A tryptophan on a β-strand, flanked by a loop and nonpolar helix side chains, marked this site on the NTF2-related export protein of Entamoeba. The binder was a nanobody, numbered here sequentially along its chain. All structures were computed, and every shift in binding came from a model's judgment of the interface, not from measurement.

Target sequence: MSSAEESITQTAIAAHEFVQLYYALFQSRVDELLKMYHQQAVSNWNGNFFSGIAQIRNHLISLTPGKYDIETYDSQPIGDLAQGGSLLFIVTGRVKYNNNENNSREFYHQFILSRSSENVWFIVSENFRLLR

Starting nanobody: EVQLVESGGGLVQPGGSLRLSCAASGFSSGDYNMAWFRQAPGKEREFVAESFPNGGTEYGASVVGRFTMSRDDSKNTVYLQMNSLRAEDTAVYYCAAILRLDGGRLPAYWGQGTLVTVSS

Here is the predicted structure of the unmutated complex.
Amino acid sequence: MSSAEESITQTAIAAHEFVQLYYALFQSRVDELLKMYHQQAVSNWNGNFFSGIAQIRNHLISLTPGKYDIETYDSQPIGDLAQGGSLLFIVTGRVKYNNNENNSREFYHQFILSRSSENVWFIVSENFRLLR
Amino acid sequence: EVQLVESGGGLVQPGGSLRLSCAASGFSSGDYNMAWFRQAPGKEREFVAESFPNGGTEYGASVVGRFTMSRDDSKNTVYLQMNSLRAEDTAVYYCAAILRLDGGRLPAYWGQGTLVTVSS
Repeated sequence: MSSAEESITQTAIAAHEFVQLYYALFQSRVDELLKMYHQQAVSNWNGNFFSGIAQIRNHLISLTPGKYDIETYDSQPIGDLAQGGSLLFIVTGRVKYNNNENNSREFYHQFILSRSSENVWFIVSENFRLLR
Repeated sequence: EVQLVESGGGLVQPGGSLRLSCAASGFSSGDYNMAWFRQAPGKEREFVAESFPNGGTEYGASVVGRFTMSRDDSKNTVYLQMNSLRAEDTAVYYCAAILRLDGGRLPAYWGQGTLVTVSS
């Protein structure tokens, strides 16, 4: 396998791991999920803006619990070629409320992750939208 | 259920030594990079050390040469030997299981932490 093919394969595997981890924590361990966010992260949930970890926390704990079924995800590098860049993740799927197929909604979820000076990824930007 | 439990923290004089342990349950430590981070009062969490399953180890600049990380995957446990301790090493030390994401660290699981106080 060429170096480029290994890099693409490794990115796809890493994207899968991030997505699986995010929704596992989101559904059960919000206090642990928050550790993935940068202190100054910004998040948009259905047009409502939250700035900084405190506001994001308050929003996340206010949400109606749901079961998230991931249907698609993509990841790609973006941004600063001089500093190792950022990663964009785009996720689509369905969230089911109260374990009821008739109470489910399509969602779109987007993340931008950046690295700290300690080479640790943090979510710096997030957009979530319930669709149909 | 995944759990990481640190132990071995305590009060120690400058120049002293301390050994921390981190016991993993609910997963095999051999399937992850394992790491230590620390957080001093009023500061952001700082990378300390990372151990790879194949035996490699990385250290933060502030601790290289003084701290040694090791792992015993047969016991699902990692260790941090801290020598030549300084007041600046006072912090809560956290164990973490690391996923590597495009060359960067994505901590997947964290312990609750163990306090190390270095004081004369």

At the start, the binder's CDR3 loop made backbone hydrogen bonds with the target's Asn119 and that tryptophan, Trp121, while resting leucines against target Ala14, Phe18 and Leu21. Each candidate was built on, and compared with, the best design so far: the baseline.

## Candidate 1

With Leu99Ile + Asp102Gly in CDR3, the modelled interaction got stronger. Leu99 had only grazed target Glu17, whereas isoleucine settled against it. Asp102 had leaned on target Leu87; glycine merely brushed nearby residues, and binder Leu101 lost touch with target Leu87 and Phe89. Removing a charge from beside a nonpolar residue may have helped, but neither change was tested alone. Both entered the baseline.

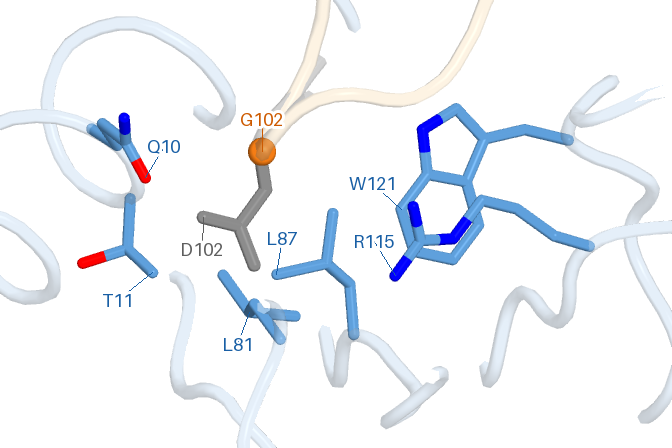
Asp102Gly near target Leu81, Leu87 and Trp121, with the old side chain gray, the new one orange and target residues blue. Each close-up shows one of several predicted models, with close polar atoms joined by dashes; the text follows the consensus of the predictions, so the two can differ.

## Candidate 2

Leu101Glu + Gly104Leu + Arg105His ranked far lower, and the model could not place the binder reliably. Leu101 had lain against target Ala14 and Trp121, a nonpolar spot probably ill suited to a carboxylate. Arg105 had hydrogen-bonded to the backbone of target Glu118, which the shorter histidine might not reach.

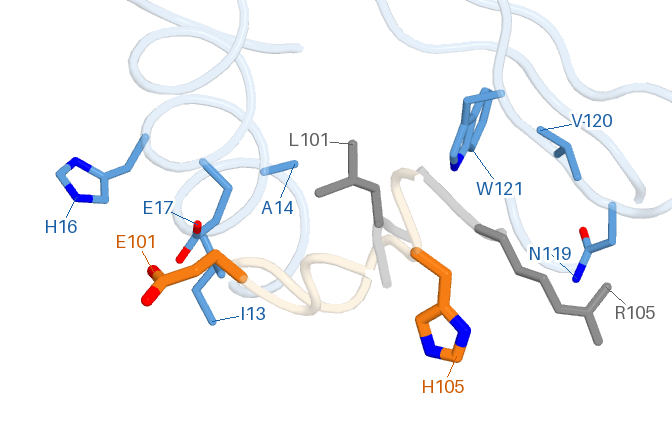
Leu101Glu and Arg105His, laid onto the baseline pose, near target Ala14, Asn119 and Trp121.

## Candidate 3

Predicted binding was much weaker for Arg100Tyr + Leu101Ile + Arg105Asn, with no dependable pose. Arg100 had scarcely met target Asn119, while the other two residues had been central to the interface. Isoleucine kept position 101 nonpolar but branched closer to the backbone, and asparagine lacked arginine's length along target Asn119 and Val120. Either could have mattered.

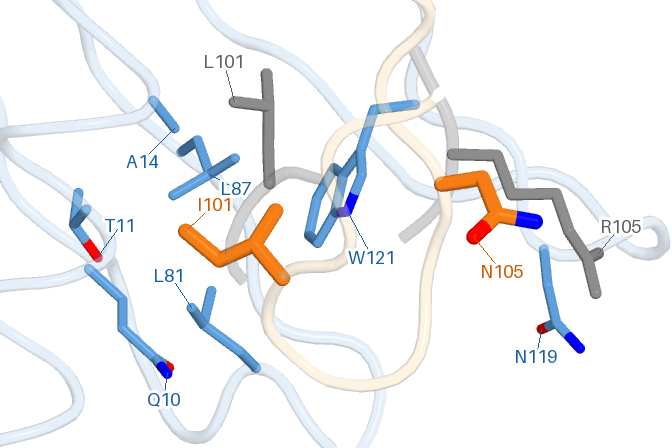
Leu101Ile and Arg105Asn with target Ala14, Asn119 and Trp121.

## Candidate 4

Leu101Arg + Ala108Asp brought a large predicted loss and left the binder's placement uncertain. Both changes put charge where the binder had met nonpolar surface: target Ala14 and Trp121 for Leu101, and target Leu21 for Ala108. Stripping water from those charges would probably have been costly.

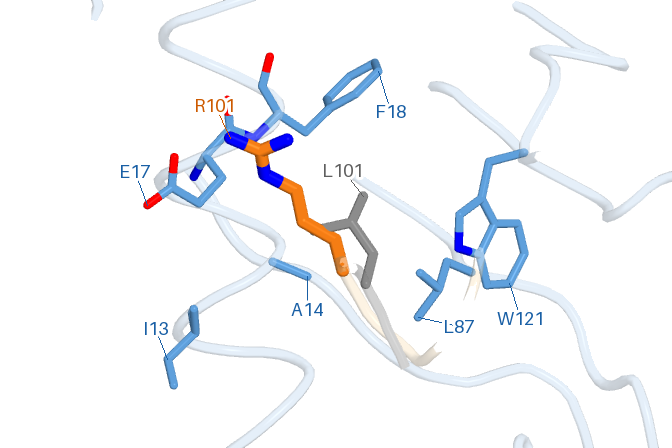
Leu101Arg, laid onto the baseline pose, among target Ala14, Phe18 and Trp121.

## Candidate 5

The modelled interaction got much weaker with Ile99Val + Leu101Gln + Gly102Ala, although the contacts largely survived. Valine still met target Glu17, glutamine kept leucine's partners and its backbone bond to target Trp121, and alanine touched the target only lightly. Binder Glu46 did come near the like-charged target Glu118, and a polar amide may have suited position 101 poorly, but the contacts hardly explained so large a drop.

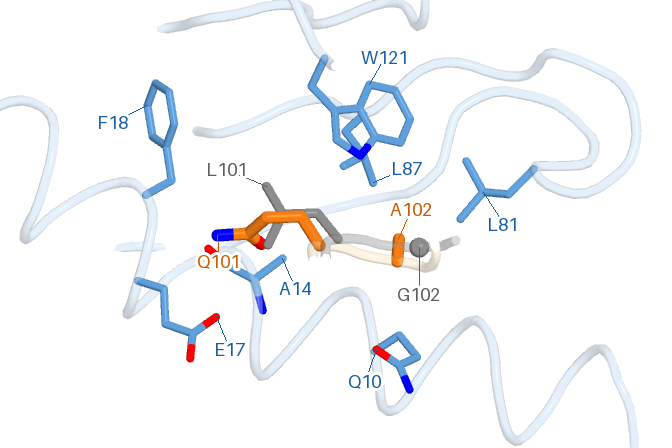
Leu101Gln and Gly102Ala near target Ala14, Leu87 and Trp121.

## Candidate 6

Leu106Met + Ala108Ile was predicted to weaken binding sharply. The pose shifted: methionine kept target Trp121 but traded Phe18 and Leu21 for Ala14, and residue 108 moved from target Leu21 to Glu17. Binder Ile99 and Leu101 lost their helix contacts, while new framework contacts around target Lys35 and Gln39 did not compensate. Both replacements were nonpolar, which suggested that shape mattered too.

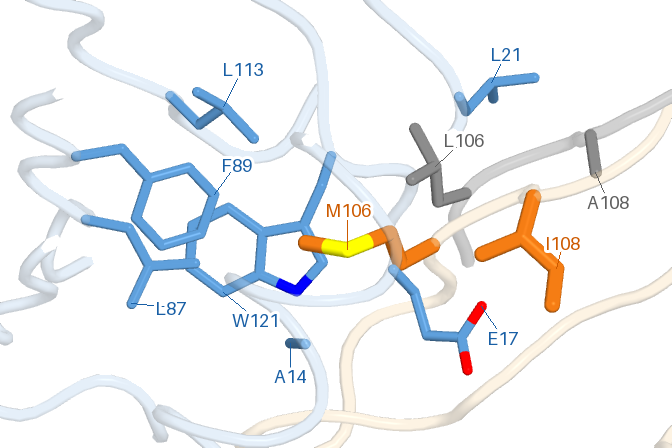
Leu106Met and Ala108Ile with target Ala14, Glu17, Leu21 and Trp121.

## Candidate 7

For Ile99Pro + Gly103Leu + Pro107Ala, the predicted loss was large, and no trustworthy pose emerged. Gly103 had bonded through its backbone to target Asn119, perhaps in a conformation difficult for leucine. Proline would have constrained the loop where Ile99 met target Glu17, and alanine offered less surface to target Val120.

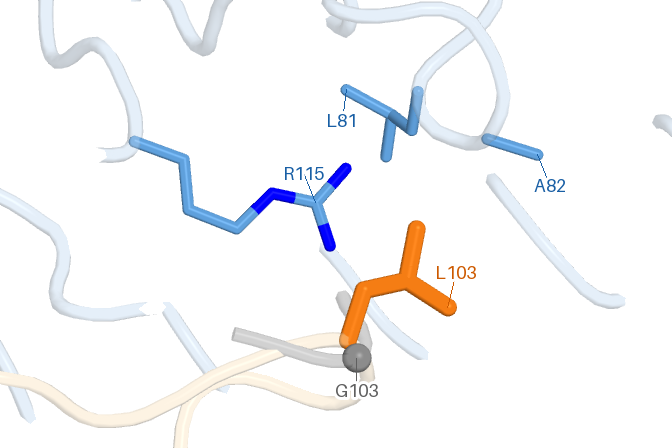
Gly103Leu near target Leu81, Ala82 and Arg115.

## Candidate 8

Gly102Glu + Gly104Tyr + Arg105Lys ranked far lower, in a different pose. The glycines had lightly touched the area around target Arg115 and Trp121; now glutamate lay against target Lys35, and tyrosine against Leu21 and Leu25. Lysine preserved arginine's charge but made no lasting contact, so that position's bonds to target Glu118, Asn119 and Trp121 were gone. Charge alone did not appear sufficient to hold the loop there.

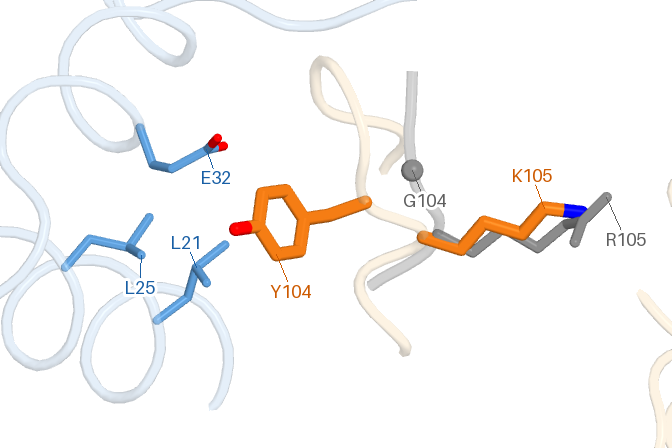
Arg105Lys and Gly104Tyr near target Leu21, Leu25 and Glu32, with the old binder laid onto the new pose.

## Candidate 9

Predicted binding fell steeply with Leu101Thr + Leu106Pro, and the model found no convincing arrangement. Together, the two leucines had covered target Ala14, Phe18, Leu21 and Trp121. Both replacements were shorter, and proline also restricted the backbone, so that patch was probably harder to fill.

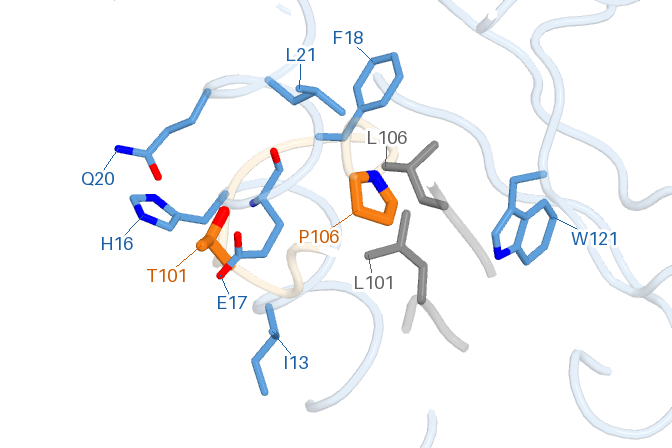
Leu101Thr and Leu106Pro, laid onto the baseline pose, near target Phe18, Leu21 and Trp121.

## Candidate 10

Leu101His + Gly102Arg + Pro107Gln made the modelled interaction far weaker, again without a reliable pose. Polar groups replaced the nonpolar ones that had met target Ala14, Trp121 and Val120, and a long charged side chain arrived where glycine had needed little room. Any of these could have disturbed the fit.

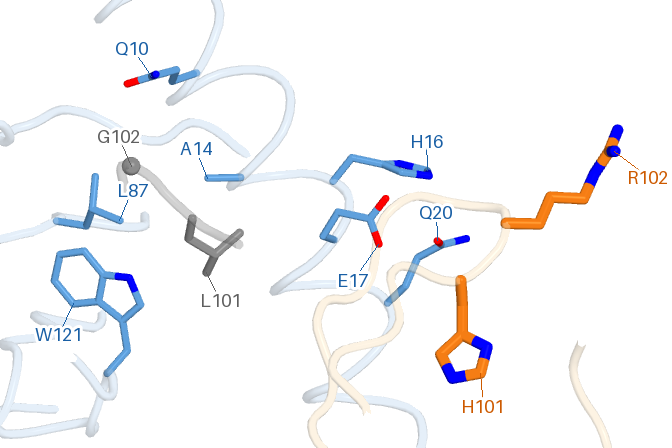
Leu101His and Gly102Arg, laid onto the baseline pose, near target Ala14, Leu87 and Trp121.

## Candidate 11

A large predicted loss followed Ile99Trp + Gly104Ala + Arg105Tyr, and the pose was unresolved. Tryptophan added bulk where isoleucine had met target Glu17, alanine reduced the loop's freedom, and tyrosine removed the flexible arginine beside target Glu118 to Trp121. Crowding was one plausible cause.

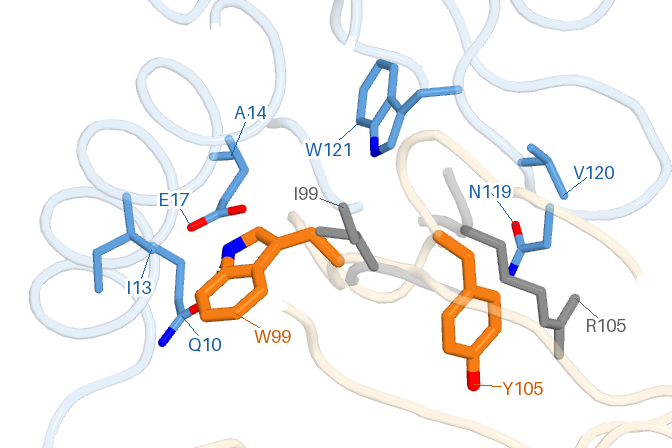
Arg105Tyr and Ile99Trp with target Glu17, Asn119, Val120 and Trp121.

## Candidate 12

Gly103Tyr + Gly104His + Leu106His ranked lower, with the binder docked differently. Residue 103 exchanged its backbone bond to target Asn119 for one to Lys35, and tyrosine also lay against target Phe122. His104 reached target Leu21, Leu25 and Glu32, while residue 106 left target Phe18, Leu21 and Trp121 to hydrogen-bond with Glu17. The new contacts apparently did not repay those given up.

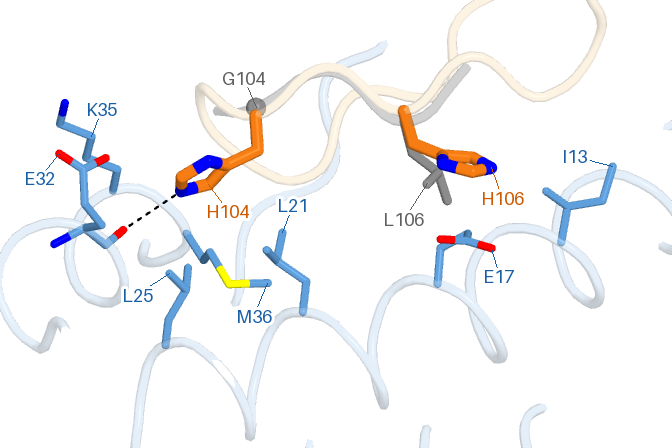
Gly104His and Leu106His near target Glu17, Leu21 and Glu32, with the old binder laid onto the new pose.

## Candidate 13

Ser29Leu + Ile98Val + Pro107Ile produced a predicted gain. Binder positions 29, in CDR1, and 98, in CDR3, had no stable target contact before or after. Isoleucine took over proline's contact with target Val120, plausibly a good match between branched nonpolar side chains. Elsewhere, binder Glu1 gained a salt bridge with target Arg29. No change could be credited individually, and all three joined the baseline.

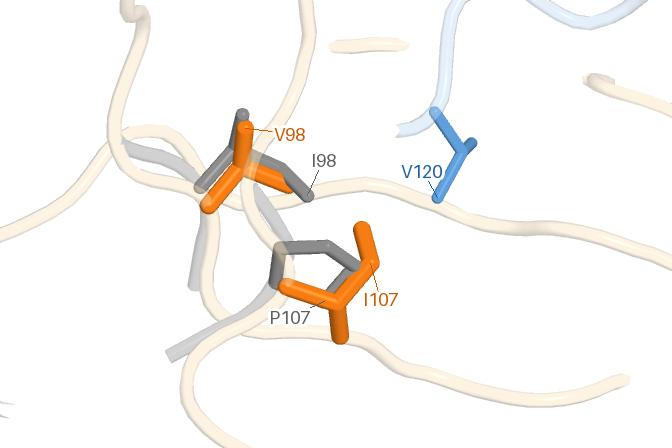
Pro107Ile and Ile98Val, shown with target Val120.

## Candidate 14

Gly102Phe + Leu106Tyr + Ile107Val was predicted to weaken binding greatly. In a shifted pose, phenylalanine gained contacts with target Ser7, Gln10 and Leu81, plus a backbone bond to Arg115. However, residue 106 lost target Leu21, and the shorter valine only skimmed target Val120. The binder's N-terminus also let go of target Arg29, and Ile99 left target Glu17. The added rings may have pushed the loop out of position.

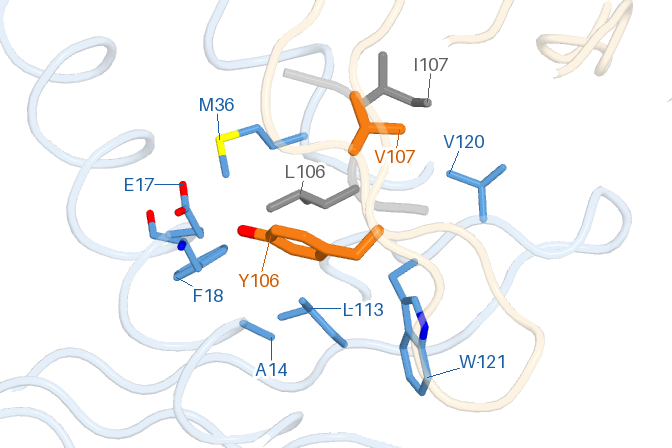
Leu106Tyr and Ile107Val with target Phe18, Val120 and Trp121.

## Candidate 15

Asp31Ser + Phe52Tyr + Gly56Ser left predicted binding essentially unchanged. None of these CDR1 and CDR2 positions engaged the target consistently, with either old or new side chains, which probably explained the indifference. The baseline stayed as it was.

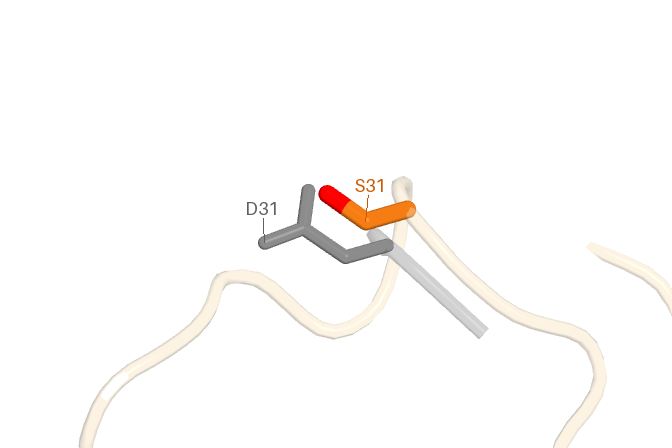
Asp31Ser, with no target residue close enough to be drawn.

## Candidate 16

With Gly103Leu + Gly104Asp + Leu106Ala, predicted binding was far weaker and no pose was credible. Alanine removed most of the side chain that had met target Phe18, Leu21 and Trp121. Replacing both glycines may also have strained the turn beside target Asn119.

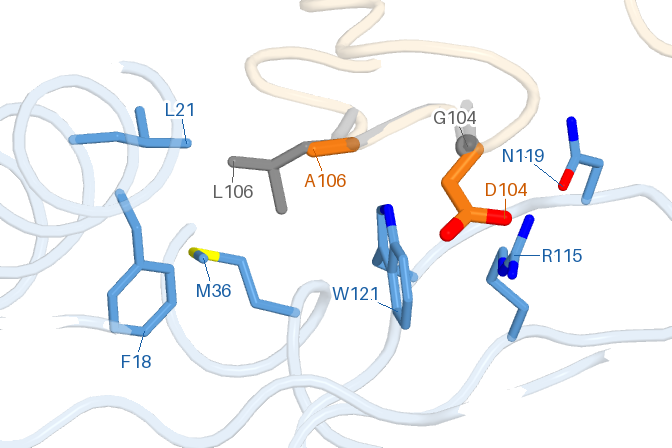
Leu106Ala and Gly104Asp, laid onto the baseline pose, near target Phe18, Leu21, Asn119 and Trp121.

## The resulting design

The best design overall was candidate 13, carrying Ser29Leu + Ile98Val + Leu99Ile + Asp102Gly + Pro107Ile. It ranked higher than the start, and its interface was predicted with confidence.

Final nanobody: EVQLVESGGGLVQPGGSLRLSCAASGFSLGDYNMAWFRQAPGKEREFVAESFPNGGTEYGASVVGRFTMSRDDSKNTVYLQMNSLRAEDTAVYYCAAVIRLGGGRLIAYWGQGTLVTVSS

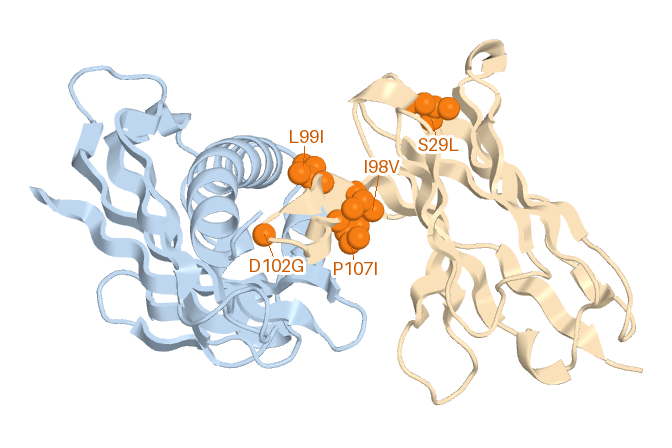
The final complex, with the target pale blue, the binder pale orange and side chains that differ from the start as orange spheres.

## What this target wanted

The predictions favored a CDR3 that combined backbone pairing with well-fitted nonpolar side chains. Binder Arg105 bonded to the backbone of target Glu118, Asn119 and Trp121, supported by backbone bonds from Leu101 and Gly103. Leucine was preferred at 101, against target Ala14, and at 106, against target Phe18, Leu21 and Trp121. The best design also set isoleucines at 99 and 107 against target Glu17 and Val120, a small alanine at 108 against Leu21, and glycines at 102 to 104. Around the edges, binder Glu1 and Val2 met target Arg29, while framework Phe37, Phe47 and Trp110 met target Val120, Glu118 and Lys35.

The predictions disfavored charged or polar groups on the nonpolar patch, bulk in the glycine turn, and even similar-looking replacements for Leu101, Arg105 or Leu106. The sampled CDR1 and CDR2 positions appeared more tolerant. Because changes always came in groups, each single-position preference remained an inference.